# Residue changes at the interface between a minibinder and a CheW-like domain protein

The target is a CheW-like domain-containing protein from a Candidatus Parcubacteria bacterium, and the binder is a minibinder of 72 residues.

Target sequence: MPIKVYKFILFHLADELWAMPLLPASQFIACEAITLIPGAPKNVLGLVYHGGKIISLLDTSGILSVRAKRANSRTCLVFDYQGDYYGLEVDSGNNTVKSKKIFTDRKKKNFNKYIKINKNKVYILDIETLWQQVKIYD

Starting binder sequence: NNEGMVVVFNKPFPKTPIILALAKHTEANAEDVKKDYKKEIEDKGLDPDTATLTMEDEGDHITITLRAKPKQ

Predicted starting complex, target first:
Amino acid sequence: MPIKVYKFILFHLADELWAMPLLPASQFIACEAITLIPGAPKNVLGLVYHGGKIISLLDTSGILSVRAKRANSRTCLVFDYQGDYYGLEVDSGNNTVKSKKIFTDRKKKNFNKYIKINKNKVYILDIETLWQQVKIYD
Amino acid sequence: NNEGMVVVFNKPFPKTPIILALAKHTEANAEDVKKDYKKEIEDKGLDPDTATLTMEDEGDHITITLRAKPKQ
Repeated sequence: MPIKVYKFILFHLADELWAMPLLPASQFIACEAITLIPGAPKNVLGLVYHGGKIISLLDTSGILSVRAKRANSRTCLVFDYQGDYYGLEVDSGNNTVKSKKIFTDRKKKNFNKYIKINKNKVYILDIETLWQQVKIYD
Repeated sequence: NNEGMVVVFNKPFPKTPIILALAKHTEANAEDVKKDYKKEIEDKGLDPDTATLTMEDEGDHITITLRAKPKQ
């Protein structure tokens, strides 16, 4: 029987460590100037142009209802989702990790899956749930 | 029909999925736009309560335009 191994990229937000499933083109960049989109919902920060890519930048702390730390520079976790580039504004980047098991915290309604790293819970930012929270219909 | 409306701004945007979704649902965000641009509208002698945001498909991009009427 093959052993199923899950891959994650880790980041810091609001003094917590979070995991996102490792998606294509996942990388951390320093956010450059953000182009505002008039009429966009508050959870969409705008567009970032980086390396010839157009990245739709999301307000991760607003979506998760947590308070981001102030930093001298913005860090963005960029990834390809279904052929388009998106970015999550985060406090800082961390390593990629592998995990053999995903746990469920039955006390939480949203973002209730986690992995363990050195016996600590690290909650998973599920991209599909995140996208539903942005509230852009279609 | 934009009779009596003054352009506050218009800007081109690339057709990313977020921009395309906003073009289909512009009315849902209208109150936030009035609040976010109230000072700019008033500085031009215009009435924020009349503000209208449109998003038009130009083929290779979306144009976002904000219009308002002069204050009486």

Every structure and every outcome described here is computed, not measured in a laboratory.

## Helix 1 of the binder, from Ala21 to Tyr37

The first variant makes two changes in helix 1 of the binder, K24N and Y37F. What the pair does, basically, is reduce predicted binding, and by a large margin. In the starting design, Lys24 only grazes the target's Asp138, while Tyr37 rests against the target's Pro38. With both changes in place, the predicted placement of the binder is too uncertain for new contacts to be read. Asn24 gives up a positive charge near an acidic residue, which may contribute, but the two changes are not separated. The starting design remains the working design.

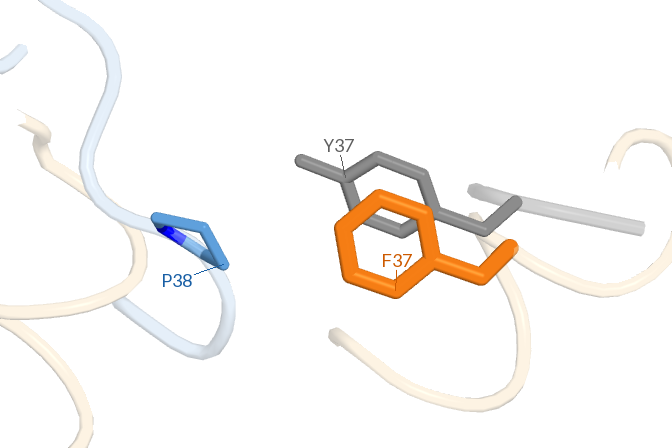
Y37F near the target's Pro38, laid onto the earlier design's pose, with the old side chain in gray, the new one in orange and target residues in blue. Each close-up shows one of several predicted models, with close polar atoms joined by dashes; the text follows the consensus of the predictions, so the two can differ.

The next variant is a single change, A21Q, also in helix 1. Its predicted affinity is a large decline from the working design. Ala21 is a small, nonpolar residue that sits against the target's Ile136. Glutamine is both longer and polar, and a likely reason for the decline is that it suits a greasy neighbor poorly. The model gives no dependable position for Gln21, so this remains an inference. Ala21 stays.

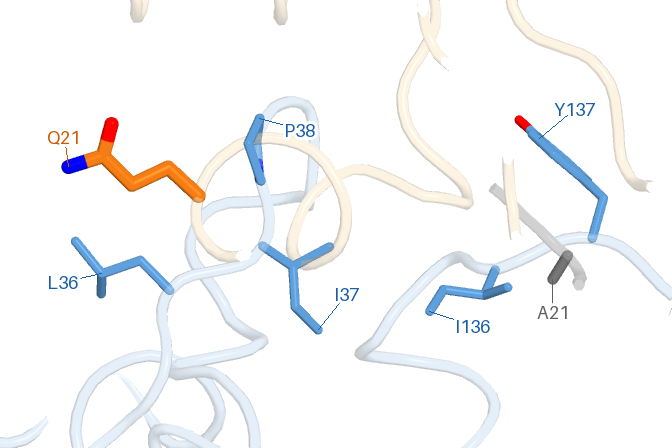
A21Q, laid onto the earlier design's pose, with the target's Leu36, Ile37, Pro38, Ile136 and Tyr137.

K24H and N29Y are then made together. Swapping in this pair is predicted to leave the binder a much weaker binder of the target. In the working design, the side chain of Asn29 hydrogen-bonds to the backbone of the target's Gly39 and also lies against that residue. Lys24 has its slight contact with the target's Asp138. Tyrosine is far bulkier than asparagine, so crowding beside Gly39 is a plausible cause, though the change at Lys24 may matter too. Neither change is kept.

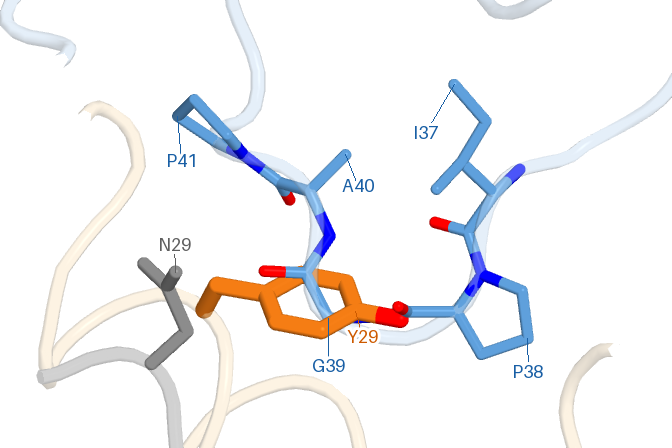
N29Y, laid onto the earlier design's pose, with the target's Ile37, Pro38, Gly39, Ala40 and Pro41.

D36L is tested alone. The predicted binding outcome, with the working design as the point of comparison, is a large loss. Asp36 forms a salt bridge with the target's Lys42. Leucine carries no charge and cannot replace that attraction, which probably accounts for at least part of the loss. The modelled complex is again too uncertain to show where Leu36 goes, and the working design keeps Asp36.

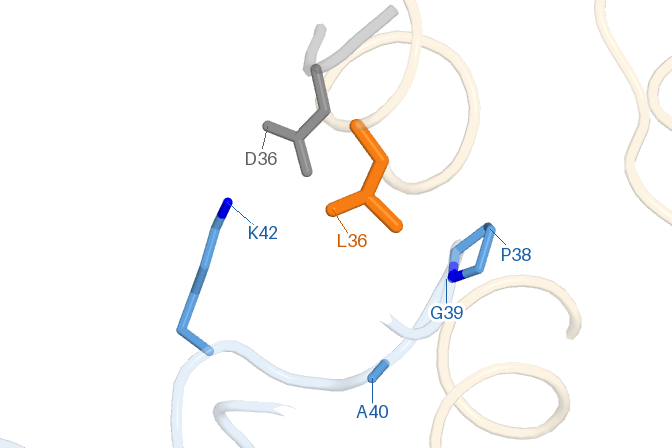
D36L, laid onto the earlier design's pose, with the target's Pro38, Gly39, Ala40 and Lys42.

## Helix 1 and strand 3 beside Ile37, Pro38 and Ile136

This variant combines I19Y and A21V. If the binder is edited in this way, it is predicted to bind the target far less strongly. Ile19 lies against the target's Ile37, and Ala21 against the target's Ile136. Both replacements are larger than the residues they displace, and tyrosine also brings a polar hydroxyl group, so a shortage of room is one possible reason. The pair cannot show which position is responsible. Both original residues are retained.

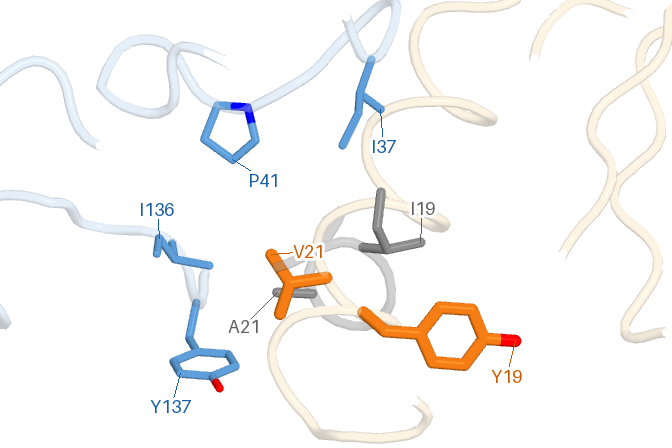
A21V and I19Y with the target's Ile37, Pro41, Ile136 and Tyr137.

Position 19 changes again in the next variant, I19F with Y37S. What these changes do, basically, is sharply reduce predicted binding. Phenylalanine is nonpolar, like the isoleucine that meets the target's Ile37, but it is aromatic and larger. Serine is much smaller than the tyrosine that covers the target's Pro38, and it offers little nonpolar surface. Either change could contribute, and the uncertain pose does not help to divide the effect. The working design is unchanged.

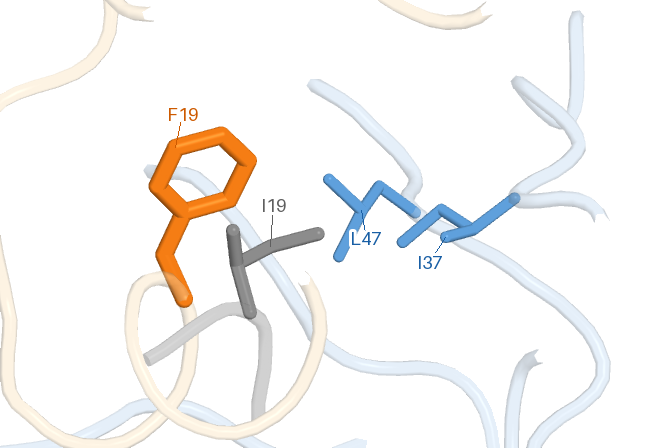
I19F with the target's Ile37 and Leu47.

Y37L and I64L come next, the first in helix 1 and the second in strand 3. Their predicted affinity is a large decline from the working design. Tyr37 and Ile64 both touch the target's Pro38, so this variant alters two neighbors of the same target residue. Both new side chains are nonpolar, so a loss of greasy character cannot be the whole explanation. Leucine does lack the aromatic ring of Tyr37, but the contacts do not settle the cause. Neither leucine is carried forward.

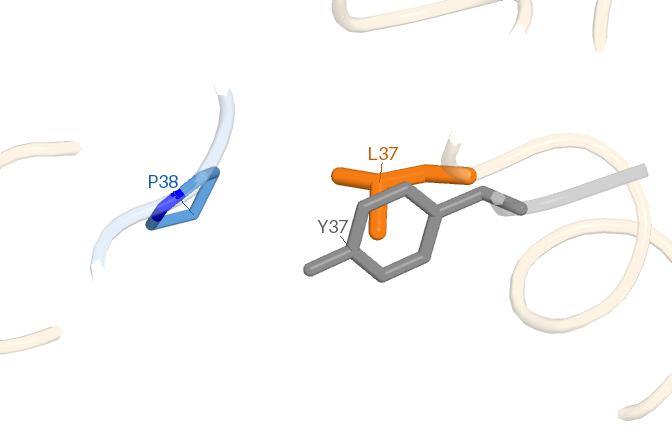
Y37L with the target's Pro38.

## Helix 1 from Pro17 to Val33

K24G isolates the lysine position. Swapping in this change is predicted to leave the binder a much weaker binder of the target. Lys24 has only a slight contact with the target's Asp138, and glycine removes both the side chain and its positive charge. Losing a favorable charge near Asp138 may play a part, yet so slight a contact does not readily explain so large an effect. Lys24 remains in the working design.

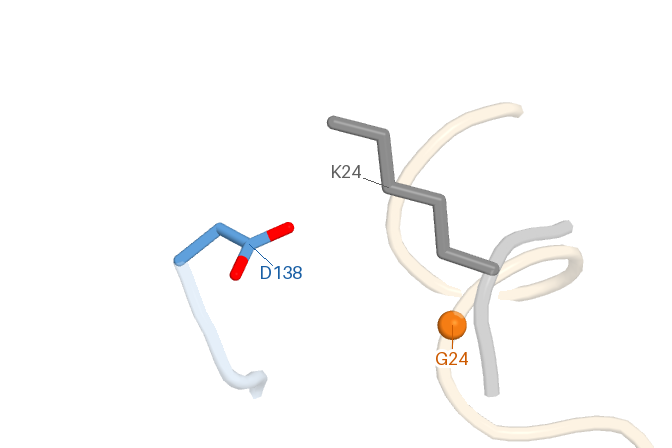
K24G, laid onto the earlier design's pose, with the target's Asp138.

A triple variant follows, I18G, N29Y and D32A. The predicted binding outcome, measured against the working design, is a large loss. Ile18 fits against the target's Ser56, Tyr86 and Ile136, whereas glycine has no side chain to fill that space. Asn29 has its hydrogen bond to the backbone of the target's Gly39, and Asp32 has no steady contact with the target. The emptied space at position 18 is a reasonable suspect, but the three changes are not separated. All three are set aside.

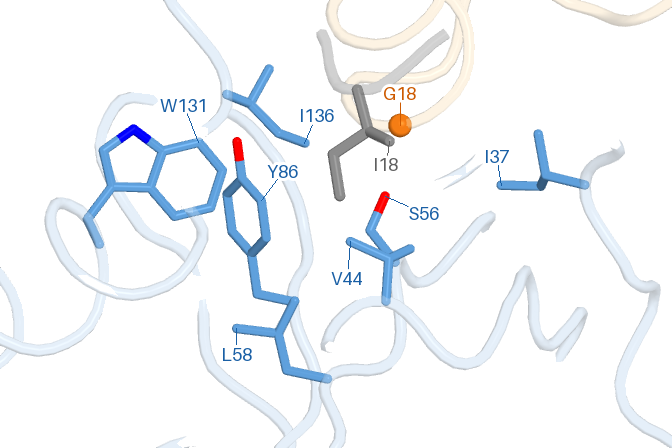
I18G, laid onto the earlier design's pose, with the target's Ile37, Val44, Ser56, Leu58, Tyr86, Trp131 and Ile136.

P17E is a single change at the start of helix 1. If the binder carries it, it is predicted to bind the target far less strongly. Pro17 sits against the target's Asp84. Glutamate puts a negative charge near that negatively charged residue, so repulsion is a likely reason for the loss. No reliable contacts can be read for Glu17, and the working design keeps the uncharged proline.

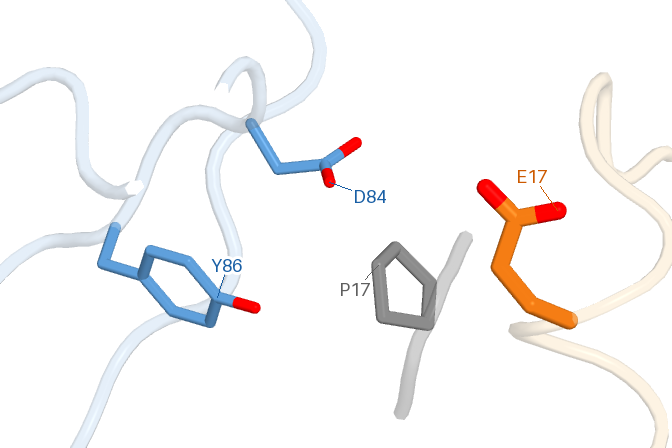
P17E, laid onto the earlier design's pose, with the target's Asp84 and Tyr86.

V33A trims one side chain farther along helix 1. What it does, basically, is reduce predicted binding by a large margin. Val33 makes only a light contact with the target's Gly39. Alanine is also nonpolar but smaller, so it can cover less of the target. That small loss of surface does not account for the size of the effect, and the contacts offer no fuller explanation. Val33 stays.

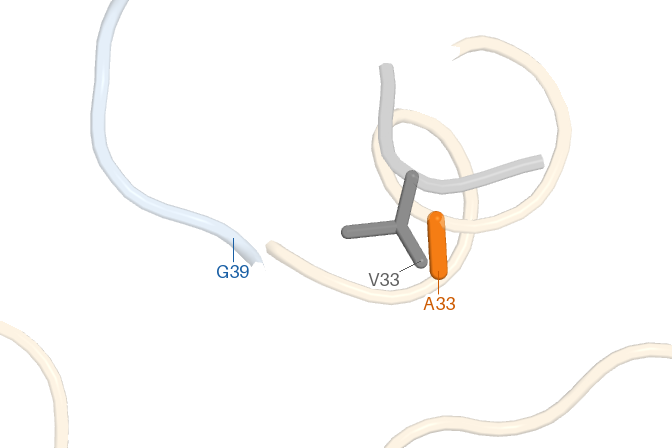
V33A, laid onto the earlier design's pose, with the target's Gly39.

## Strand 1 and helix 1 around Pro38 and Gly39

F9L, in strand 1, is paired with N29S in helix 1. The predicted affinity is a large decline from the working design. Phe9 places its aromatic ring against the target's Pro38, and leucine keeps the nonpolar character but not the ring. Asn29 hydrogen-bonds to the backbone of the target's Gly39. Serine is polar too, but shorter, and may not reach as well. With both positions altered, neither can be blamed alone, and both original residues are kept.

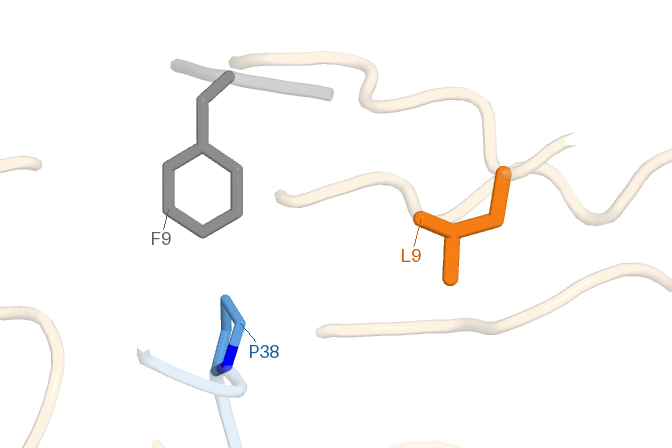
F9L, laid onto the earlier design's pose, with the target's Pro38.

V33R and D36Y are made together. Swapping them in is predicted to leave the binder a much weaker binder of the target. Val33 lightly touches the target's Gly39, and Asp36 has its salt bridge with the target's Lys42. The pair adds a positive charge at one position and removes a negative charge at the other, which is probably unfavorable near a lysine. The separate contributions are unknown, and neither change enters the working design.

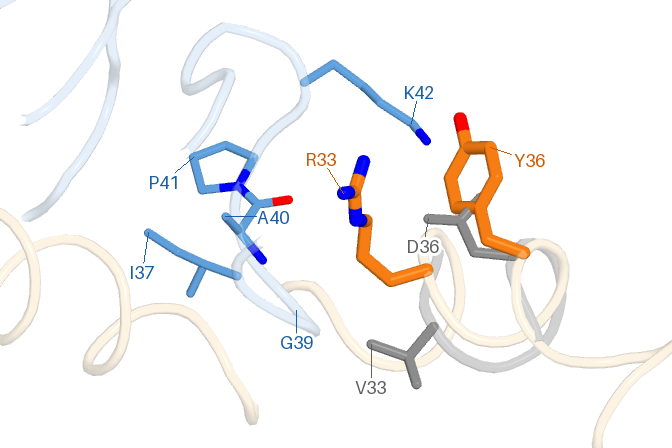
V33R and D36Y, laid onto the earlier design's pose, with the target's Ile37, Gly39, Ala40, Pro41 and Lys42.

The next variant changes three helix residues, P17T, A21L and K24R. The predicted binding outcome, set against the working design, is a large loss. Pro17 borders the target's Asp84, Ala21 the target's Ile136, and Lys24 lightly meets the target's Asp138. Arginine preserves the positive charge at position 24, so charge loss there cannot explain this result. Leucine is considerably larger than Ala21 and might be crowded, but the threonine may also contribute. The working design remains as it was.

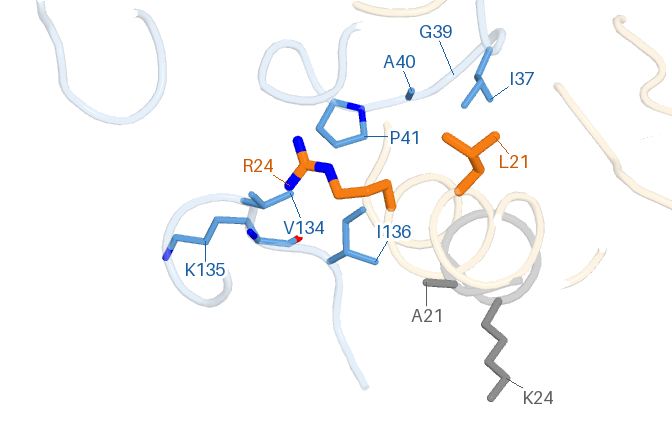
K24R and A21L, laid onto the earlier design's pose, with the target's Ile37, Gly39, Ala40, Pro41, Val134, Lys135 and Ile136.

## Strand 1 and helix 1 around Ile37 and Pro41

A23L is a single change in helix 1. If the binder is edited by it, it is predicted to bind the target more strongly, a plain gain. Ala23 has no steady contact with the target, while Leu23 just reaches the target's Ile37. Elsewhere, the binder's Lys11 now lies against the target's Thr35 and Tyr49, and the backbone of Pro12 hydrogen-bonds to Tyr49. Phe13 gives up its contacts with the target's Ile37 and Pro38. The larger nonpolar side chain may help, though its own contact is slight. A23L is carried forward into the working design.

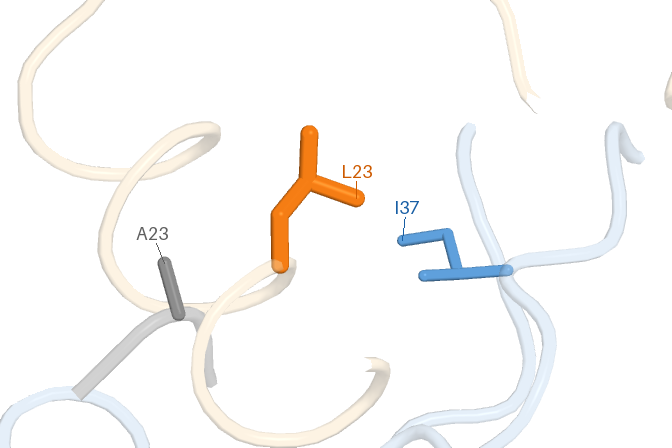
A23L with the target's Ile37.

Three changes are then added to that design: F13Y in strand 1, and L22M and D36E in helix 1. What they do together, basically, is boost predicted binding, again by a plain margin. Phe13 now starts from contacts with the target's Thr35 and Leu47. Tyr13 instead meets Ile37, and its side chain hydrogen-bonds to the backbone of Leu36. Met22 keeps the contacts of Leu22 with the target's Ile37, Pro41, Val44 and Ile136, and adds Leu47.

Position 36 has no steady target contact before or after the change, and glutamate keeps the negative charge. The binder's Ile19 also gains a contact with the target's Ile54. The new polar contact from Tyr13 is a plausible source of the gain, but the credit cannot be divided. All three changes join the working design.

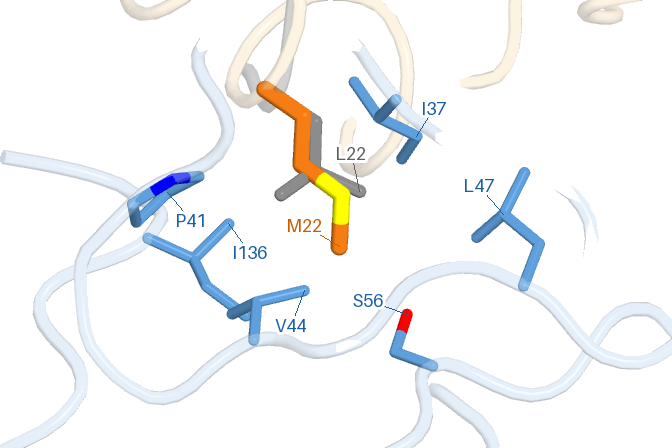
L22M with the target's Ile37, Pro41, Val44, Leu47, Ser56 and Ile136.

H25N tests another helix position. Its predicted affinity is a plain decline from the working design. The side chain of His25 hydrogen-bonds to the backbone of the target's Lys135 and Ile136, and it also rests against Pro41. Asn25 has only light contacts with Gly39 and Pro41. Asparagine is polar but smaller than histidine and lacks its aromatic ring, so it probably cannot make the same set of contacts. His25 is retained.

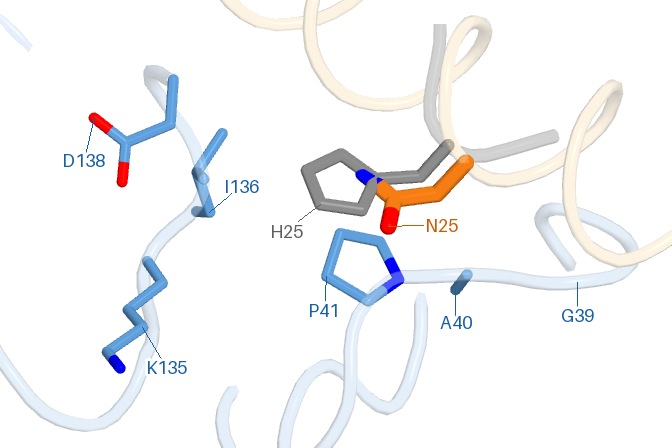
H25N with the target's Gly39, Ala40, Pro41, Lys135, Ile136 and Asp138.

Y13N returns to strand 1. Swapping it in is predicted to leave the binder a weaker binder of the target, by a plain margin. Tyr13 has its side-chain hydrogen bond to the backbone of Leu36 and its contact with Ile37. Asn13 has no steady target contact. Met22 also loses Leu47, and Asn29 no longer rests against Gly39, although the binder's Val8 gains a contact with Pro38. The smaller, nonaromatic side chain probably fails to fill the place of tyrosine. The working design keeps Tyr13.

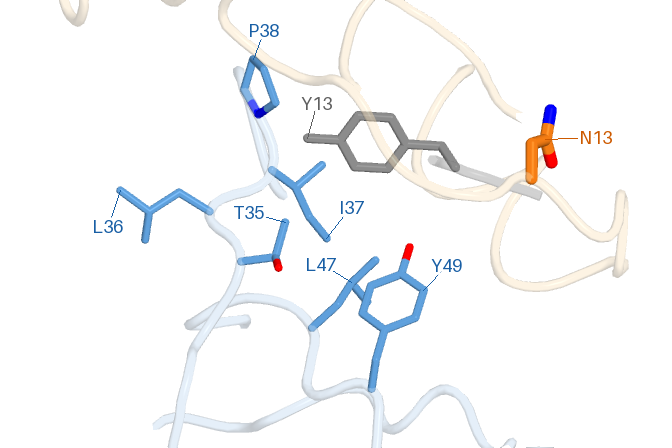
Y13N with the target's Thr35, Leu36, Ile37, Pro38, Leu47 and Tyr49.

## Strand 1 and helix 1 at the Pro38–Gly39 backbone

N10D in strand 1 is combined with T26S in helix 1. The predicted binding outcome, with the working design as the point of comparison, is a plain gain. Position 10 has no steady contact with the target before or after the change. At position 26, the side chain of threonine hydrogen-bonds to the backbone of the target's Pro38 and also touches that residue. Serine keeps this hydrogen bond, and a backbone-to-backbone hydrogen bond with Gly39 appears. Serine's smaller size may allow a closer approach, but the effect of N10D is not isolated. Both changes are carried forward.

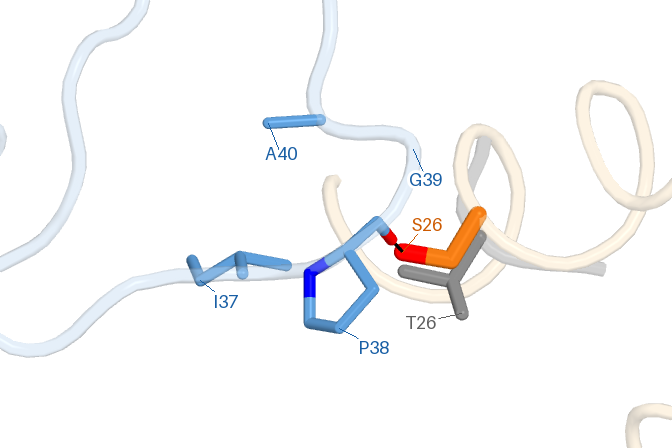
T26S with the target's Ile37, Pro38, Gly39 and Ala40.

## The final design

The best design overall is this last one, which combines A23L, F13Y, L22M, D36E, N10D and T26S. It is predicted to bind far better than the starting design, and its modelled interface is confident.

Final binder sequence: NNEGMVVVFDKPYPKTPIILAMLKHSEANAEDVKKEYKKEIEDKGLDPDTATLTMEDEGDHITITLRAKPKQ

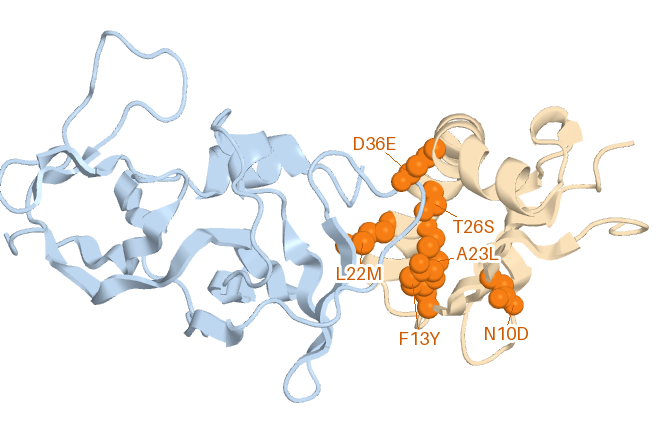
The whole final complex, with the target in pale blue, the binder in pale orange and the side chains that differ from the start shown as orange spheres.

## What this target wants from a binder

The predictions favor a mostly nonpolar helix, supported by a few well-placed polar side chains. In the final model, Ile18, Ile19, Ala21 and Met22 of the binder cover a surface that includes the target's Ile37, Leu47, Ile54, Tyr86 and Ile136. Position 21 appears to need a small nonpolar residue. Glutamine fares far worse there on its own, while valine and leucine fail only in company with other changes. Isoleucine is favored at positions 18 and 19, with the same caution, because their replacements were never tested alone.

The exposed backbone of the target asks for side chains that can hydrogen-bond. Tyr13 serves Leu36, His25 serves Lys135 and Ile136, Ser26 serves Pro38, and Asn29 serves Gly39. The evidence is clearest for Tyr13 and His25, since asparagine alone lowers the prediction at either position. Tyrosine and serine fare poorly at position 29, but only alongside other changes.

Around Pro38, the predictions favor keeping aromatic Phe9 and nonpolar Val33. Trimming Val33 to alanine is costly by itself, for reasons the contacts do not fully show. The evidence for Phe9 is weaker, because leucine was tried only with a second change.

Charge deserves care. A negative side chain at position 17, near the target's Asp84, is best avoided. Lysine is favored at position 24, where glycine alone does badly, though its contact with Asp138 is slight and even arginine fails in combination. An acidic residue is favored at position 36: leucine alone is much worse, while glutamate belongs to a group of changes that improves the prediction. Its salt bridge with Lys42 is absent from the final contacts, so the reason for that preference remains open.